Reading a nanobody interface, edit by edit

The nanobody covers a mostly helical surface on an AraC/XylS-type helix-turn-helix protein from Hyphomicrobiales, where acidic residues, arginines and exposed hydrophobic side chains lie close together. The structures and binding outcomes described here are all computed, not measured.

Target sequence: MIKRGWPVRTYVTLLATTPHLLDKAAREFFGRSVKELLLERRLLEAKRLLMFTVRSVEYIADEIGFEDPAYFSRFFRKRTGDAPAAWRRHRLQGK

Starting nanobody: QVQLQESGGGLVQPGGSLRLSCAASGRIRIADSASWFRQAPGKEREFVATAALLLGITFYADSVQGRFTVSRDNAKNTVYLQMNSLKPEDTAVYYCAITRFYVTSRNKTYWGQGTQVTVSS

Modelled complex:
């Protein structure tokens, strides 16, 4: 995720201050926006929470930074092929 | 709507240790980052440490690297700063901050009131 030579310290400091400066730094070092990096990480955490907890889809959306559960569901389906509740059911049914 | 309160500051001799706590009034989310800043008299507020759980990163200012450790307990809604090998230069008011990162709206940062740390012989 982090290129050789790019200081993690700078990246995290920018996360604590302003999103615009962080996006500029990410483009310079990774060739992609910080928004896309964070969306990938959010997707991974959403899958973990869906598989390993009984939290509602609404709770999970909030936990990972989606204000709108409907938008979260569309994002999740676009990335995985299933809406979050269906995705969870399919994984749990395979036990 | 998150209110933050720091505690654990005080007077300590050089080489000593302190543990700061930051209690949050609401739930700290996985998408939140937790940070510590400090401000000495007549100086600008400076970054000390951050924990960004969503990214799996902890990060420190060069001046405190290897001496300070940031951690958090989301079940207790509390962030910690363990400060070891304290120096007079660490004397400052220490502030806790929580930044909420949102996908479609602006991020929001909540600040505590600060706790004084004084390192003096």
């Amino acid at each position: 995720m982090i290129k050789r030579g790019w200081p993690v310290r700078t990246y995290v400091t920018l996360l604590a201050t302003t999103p615009h400066l962080l996006d500029k730094a990410a483009r310079e070092f990774f060739g992609r926006s910080v928004k896309e990096l964070l969306l990938e990480r959010r997707l991974l955490e959403a899958k973990r929470l869906l598989m390993f907890t009984v939290r509602s889809v609404e709770y999970i959306a909030d936990e990972i930074g989606f204000e709108d559960p409907a938008y979260f569901s569309r994002f999740f389906r676009k990335r995985t092929g299933d809406a979050p509740a269906a995705w969870r059911r399919h994984r749990l049914q395979g036990k | 709507q998150v209110q933050l309160q720091e505690s654990g500051g005080g007077l300590v001799q050089p080489g000593g240790s302190l543990r700061l706590s930051c209690a949050a009034s609401g739930r700290i989310r996985i998408a939140d980052s937790a940070s510590w800043f400090r401000q000495a008299p007549g100086k600008e507020r400076e970054f000390v440490a951050t924990a960004a759980l969503l990214l799996g990163i902890t990060f420190y200012a060069d001046s405190v690297q290897g001496r300070f450790t940031v951690s958090r307990d989301n079940a207790k809604n509390t962030v910690y700063l363990q400060m070891n090998s304290l120096k007079p230069e660490d004397t400052a008011v220490y502030y806790c901050a929580i930044t909420r990162f949102y996908v479609t709206s602006r991020n929001k940062t909540y600040w505590g009131q600060g706790t004084q740390v004084t390192v003096s012989s």

Numbering is sequential along each chain, with no antibody scheme. Edits always refer to the nanobody, and the parent sequence is the best design so far.

What do R27Y, I30Y, F101A and N107S do together? In CDR1, Arg27 forms salt bridges with target Asp62 and Glu63, and Ile30 touches target Glu45, Leu49 and Glu63. In CDR3, Phe101 hydrogen-bonds to target Arg42, while Asn107 grazes target Pro19. Predicted binding is weaker. Tyr27 manages only a hydrogen bond to Asp62, Tyr30 leaves Leu49, and the Arg42 bond disappears. Lost charge pairing is one plausible cause.

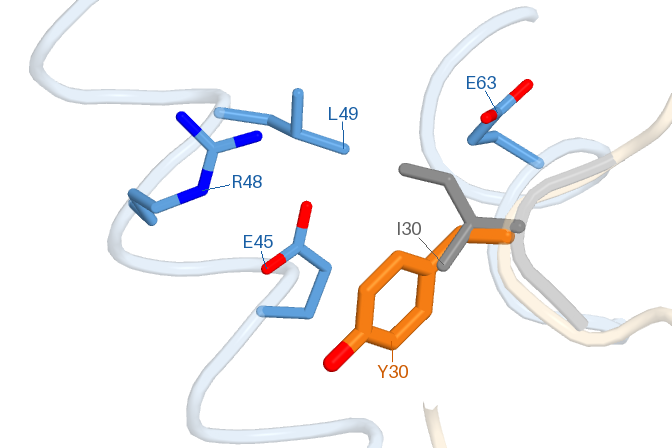
I30Y near target Glu45, Leu49 and Glu63, with the old side chain gray, the new one orange and target residues blue. These views use one predicted model apiece and draw its polar contacts as dashes; the text goes by what most predictions agree on, which may be fewer bonds.

How do A31L and V103S fare? Ala31 lies against target Ile64 and bonds to Glu63's backbone; Val103 nestles among target Leu39, Arg42 and Phe66. This candidate is a far poorer predicted binder. Leu31 moves to Arg42 and Glu45, CDR1's backbone-to-backbone bonds with Glu63 vanish, and Ser103 gives up Leu39 and Arg42. Crowding at 31 and lost hydrophobic packing at 103 may both contribute.

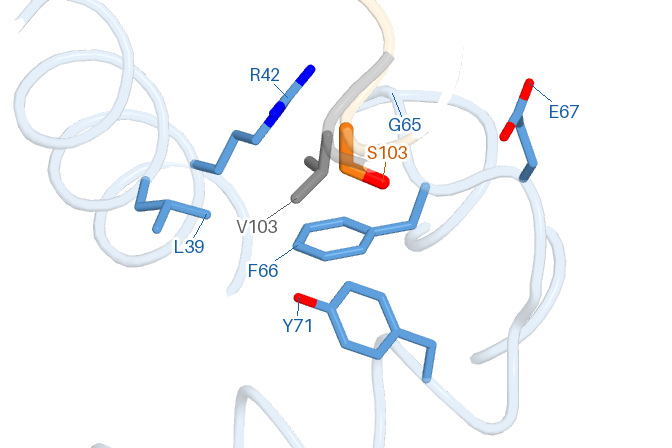
V103S beside target Leu39, Arg42 and Phe66.

What about I30L, A34V, S35Y and S105I? Ile30 holds target Glu63 through its backbone, Ala34 has no regular partner, Ser35 brushes target Ala16, and Ser105 hydrogen-bonds to target Glu67. The modelled interaction gets stronger, and this becomes the parent sequence. The pose shifts: Leu30 keeps the Glu63 bonds, Ile105 rests on Glu67, and binder Asp62 loses its salt bridge to target Arg9. Val34 and Tyr35 make no lasting contact, leaving the gain unexplained.

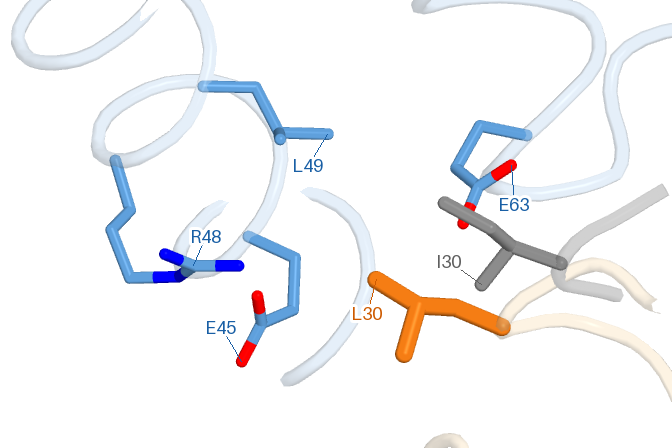
I30L beside target Glu45, Leu49 and Glu63.

Where do R27F, Y35A, L55S and F59Y lead? Arg27 pairs with the target's acids and Tyr35 is free; in CDR2, Leu55 touches target Leu37 and Leu38, and Phe59 meets target Ala25. Predicted binding is much weaker, with no reliable placement of the nanobody. Removing both a charge and a hydrophobic contact could be responsible.

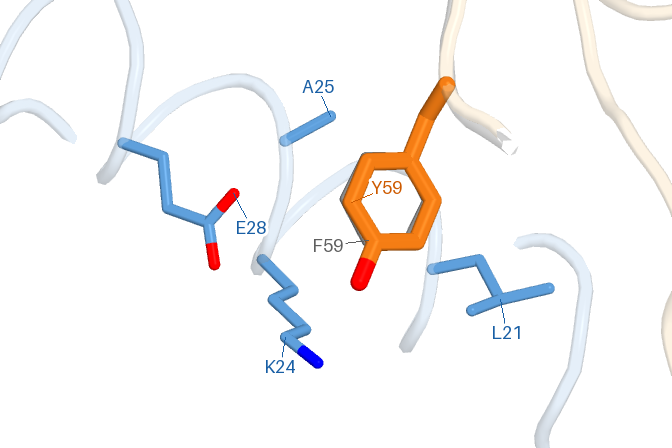
F59Y, laid onto the earlier pose, near target Leu21, Lys24, Ala25 and Glu28.

How does the interface respond to L54W, L55Q, Y102T and V103L? Leu54 lies across target Leu38, Arg41, Arg42 and Glu45, with Leu55 on the target's leucine pair. Tyr102 touches target Glu67, and Val103 target Arg42 and Phe66. The candidate is far inferior by the score and finds no dependable pose. Reshaping both loops may spoil their fit, though no edit can be singled out.

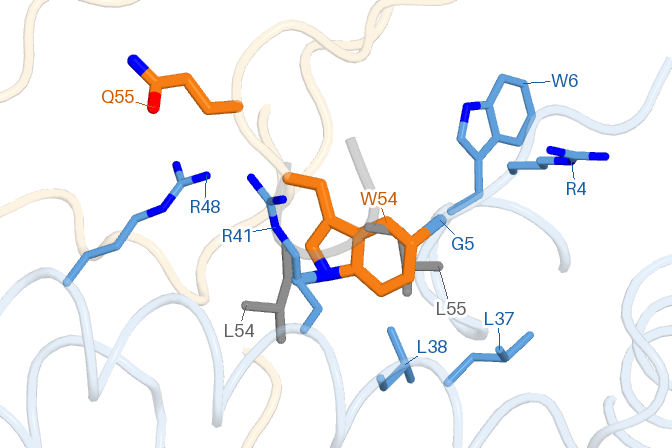
L54W and L55Q near target Leu37, Leu38 and Arg41.

What follows from S33L and F59H? Ser33 has no consistent partner, and Phe59 rests on target Ala25. The modelled interaction gets weaker. In a shifted pose, Leu33 reaches target Leu22, His59 meets target Thr13, and framework residues add contacts. Binder Leu55 slips off target Leu37, which may outweigh those additions.

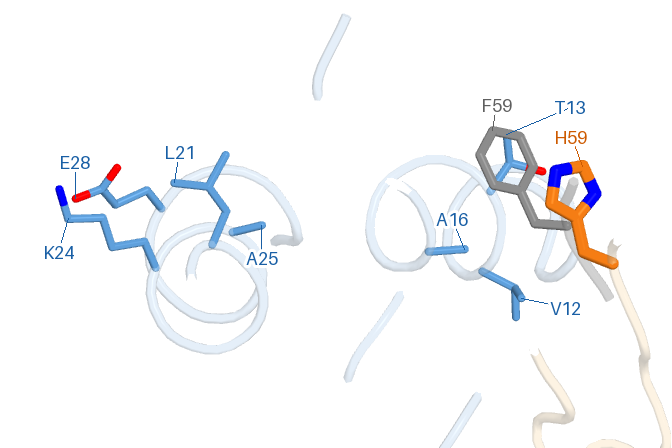
F59H with target Val12, Thr13, Ala16 and Ala25.

What happens with the bulkier L55Y and V103M? Leu55 covers target Leu37 and Leu38, while Val103 contacts target Arg42 and Phe66. The result is a poorer predicted binder. Met103 additionally reaches Leu39 and Tyr71, but Tyr55 trades Leu37 for Arg41, and binder Leu30 leaves target Glu45. The extra bulk seems to displace the nanobody.

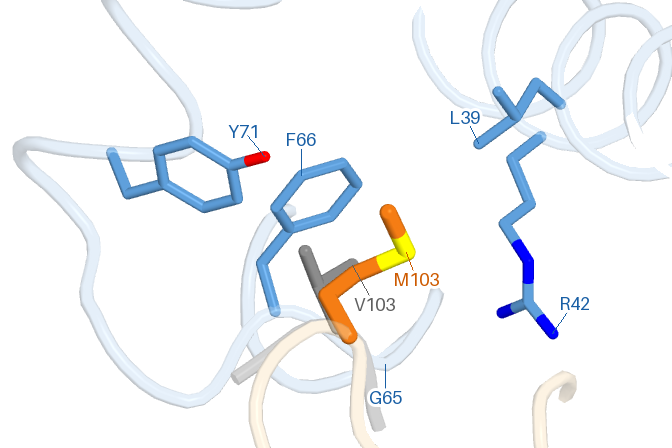
V103M among target Leu39, Arg42, Phe66 and Tyr71.

What comes of R27F, S33G, I57W and F101L? Arg27 supplies its salt bridges, Ser33 is unpartnered, Ile57 touches target Phe30, and Phe101 touches target Leu22. Predicted binding is far weaker, and the complex is too uncertain to read. Losing Arg27 is again a suspect.

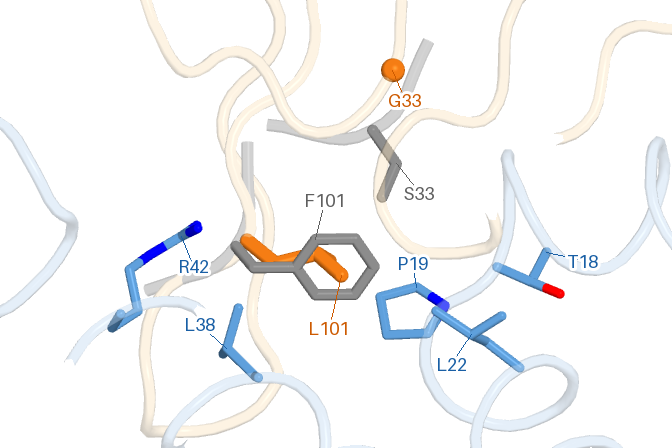
F101L and S33G near target Pro19, Leu22, Leu38 and Arg42.

How do R27D and T104M compare with the parent sequence? Arg27 leans on target Tyr59 beside Asp62 and Glu63, and Thr104 touches target Tyr71. The modelled interaction gets much weaker. The pose moves, Met104 keeps Tyr71, and Asp27 holds nothing, probably because the target's acids repel it.

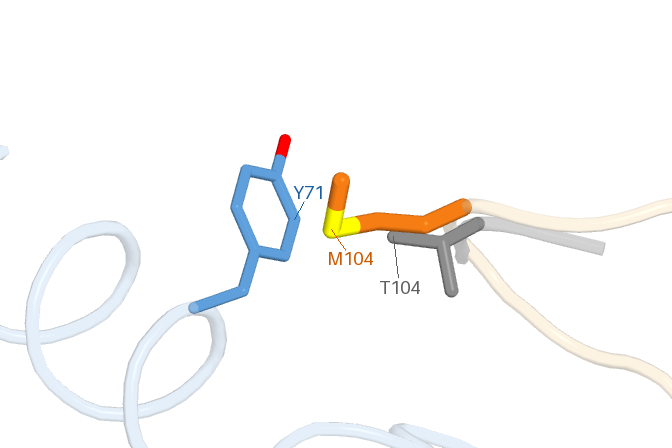
T104M beside target Tyr71.

What do T99A and Y102R bring to CDR3? Thr99 makes no steady contact, while Tyr102 lies against target Glu67. This candidate is inferior by the score. Arg102 only skims Glu67 and forms no salt bridge. As the pose shifts, binder Val103 gains contacts, but binder Arg29 loses a bond to target Asp62 and binder Leu55 leaves target Leu37, possibly the costlier changes.

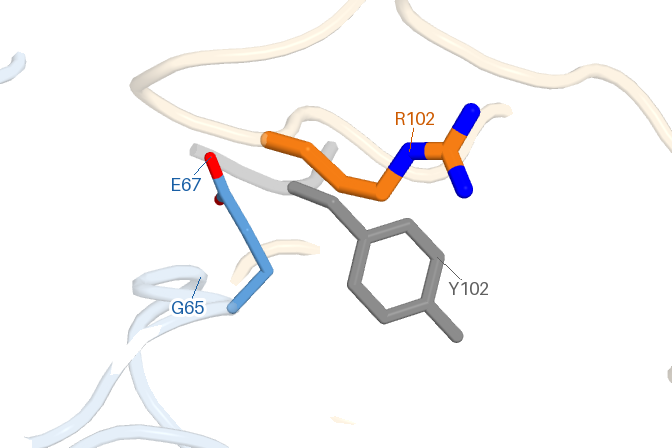
Y102R near target Gly65 and Glu67.

What if F59I and F101L replace two aromatic rings? Phe59 touches target Ala25, and Phe101 target Leu22. Predicted binding is stronger, so both edits carry forward. Ile59 settles on target Arg9, while Leu101 just brushes target Arg42 and Gly65. Smaller hydrophobic side chains may seat more easily, although the contacts do not show which edit matters.

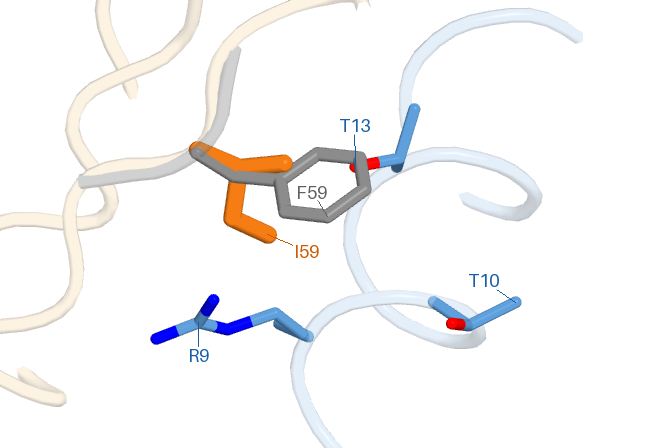
F59I near target Arg9, Thr10 and Thr13, with the old binder laid onto the new pose.

And if L55F and I105F add two rings? Leu55 sits on target Leu37 and Leu38, and Ile105 touches and hydrogen-bonds to target Glu67. The candidate is a poorer predicted binder. Like tyrosine before it, Phe55 exchanges Leu37 for Arg41. Phe105 turns toward target Pro19, Val34, Lys35 and Leu38, and binder Thr104 loses Tyr71 and its backbone bond to Glu67, suggesting that CDR3 is pulled out of place.

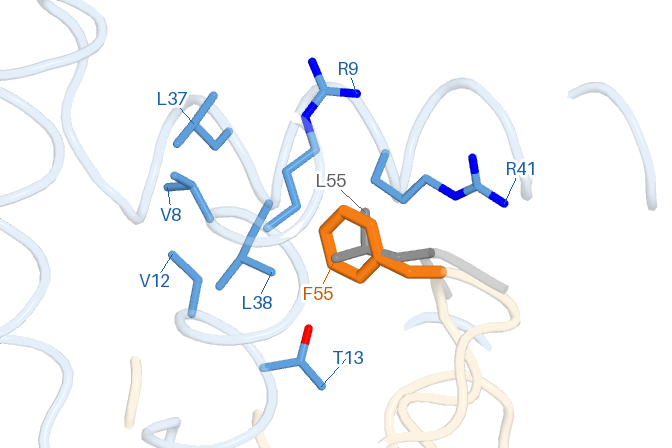
L55F near target Leu37, Leu38 and Arg41.

What is the effect of S33N and T104R? Ser33 still lacks a partner; Thr104 hydrogen-bonds to target Glu67 and touches Tyr71. The pair is superior by the score and joins the parent sequence. Arg104 keeps Tyr71 and the backbone bond to Glu67, despite approaching the like-charged target Arg74. Asn33 only grazes target Val12 and Leu15, but binder Phe37, Ala52 and Thr109 gain target Ala16, Val12 and Pro19, respectively. That broader footprint may explain the improvement.

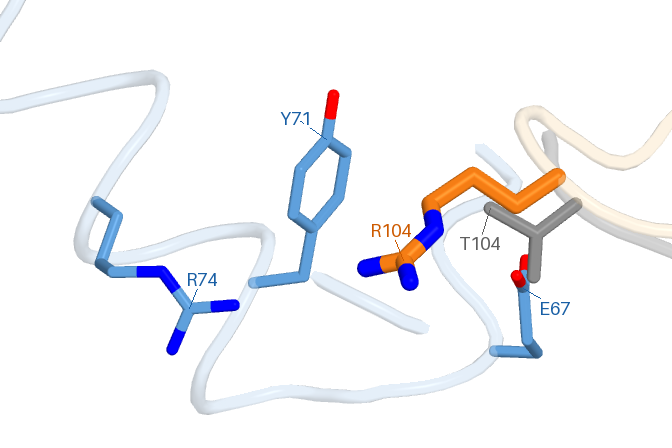
T104R beside target Glu67, Tyr71 and Arg74.

How do R27Y, R29V, L30H and V103H play out? Both arginines pair with target Asp62, Leu30 holds target Glu63, and Val103 bonds to the backbone of target Gly65. Predicted binding is much weaker, without a trustworthy pose. Stripping both positive charges from the acidic patch is a likely contributor.

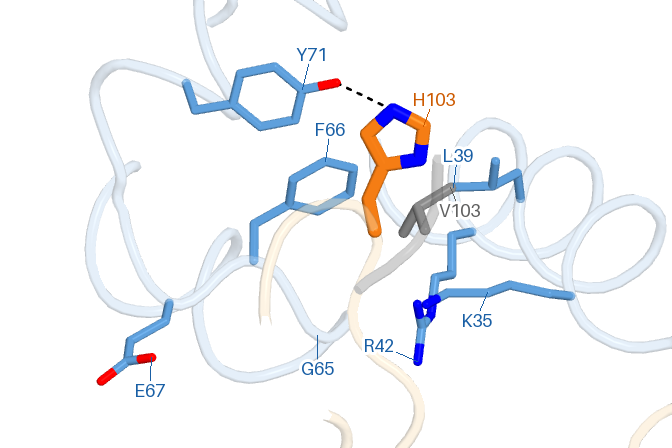
V103H among target Leu39, Arg42, Gly65 and Phe66.

What about R29E with T109M? Arg29 forms a salt bridge with target Asp62, and Thr109 rests on target Pro19. The modelled interaction gets far weaker, and no convincing complex emerges. Glutamate would face Asp62 and Glu63, so repulsion is plausible, though Met109 is not tested alone.

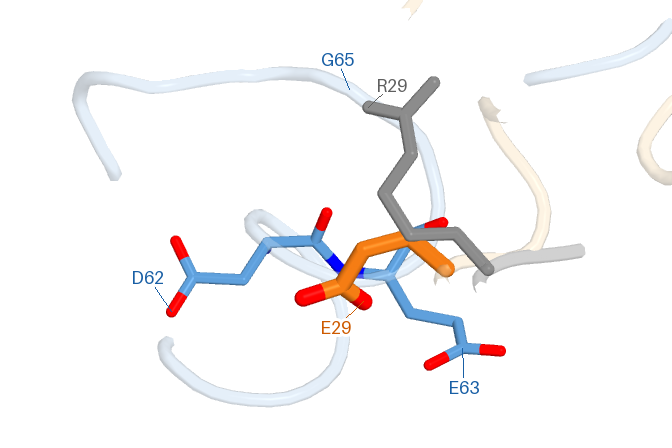
R29E near target Asp62, Glu63 and Gly65.

What results from L30P, Y35K, L101S and I105M? Leu30 bonds to target Glu63, Tyr35 now bonds to target Val12's backbone and touches Ala16, Leu101 skims target Arg42, and Ile105 meets target Glu67. This is a poorer predicted binder. Ser101 gains a bond to Arg42 and Met105 keeps Glu67, but proline, lacking a backbone NH, loses the Glu63 bonds. Lys35 leaves Val12 and Ala16, and the recently broadened footprint recedes. Either loss could account for the decline.

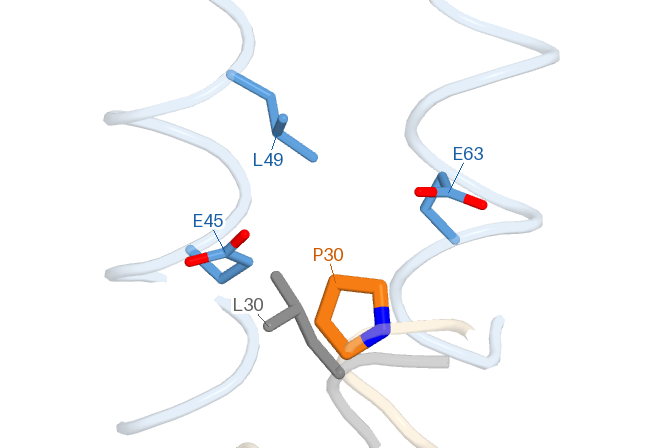
L30P beside target Glu45, Leu49 and Glu63.

The best design carries I30L, S33N, A34V, S35Y, F59I, F101L, T104R and S105I. It is a far better predicted binder than the start, with a confidently modelled interface.

Final nanobody: QVQLQESGGGLVQPGGSLRLSCAASGRIRLADNVYWFRQAPGKEREFVATAALLLGITIYADSVQGRFTVSRDNAKNTVYLQMNSLKPEDTAVYYCAITRLYVRIRNKTYWGQGTQVTVSS

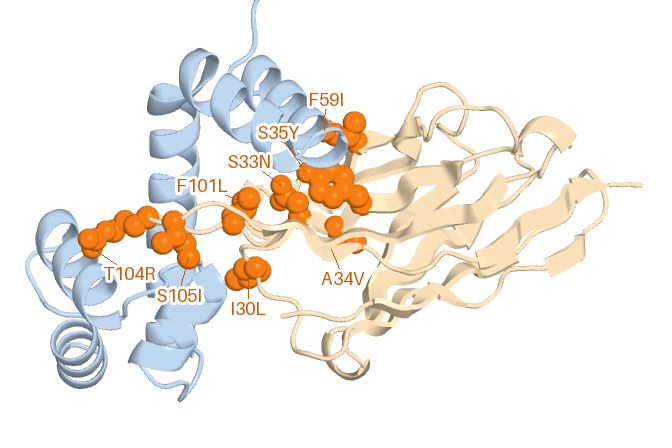
The final complex, with the target pale blue, the binder pale orange and side chains that differ from the start as orange spheres.

The predictions favor arginines at binder positions 27 and 29 facing target Asp62 and Glu63, followed by Leu30 and a small Ala31 whose backbones bond to Glu63. They favor leucines at binder 54 and 55 against target Leu37, Leu38, Arg41 and Arg42, and a compact valine at 103 by target Gly65 and Phe66. Binder Arg104 and Ile105 cover target Glu67 and Tyr71, while binder Tyr35, Phe37, Ala52 and Ile59 line the target helix from Arg9 to Thr17.

Because edits always come in groups, individual preferences remain inferences. The predictions argue against acidic or neutral replacements for the CDR1 arginines, proline at 30, bulk at 31, aromatic or polar residues at 55, and larger or polar ones at 103. New contacts elsewhere seldom appear to repay disturbing these anchors.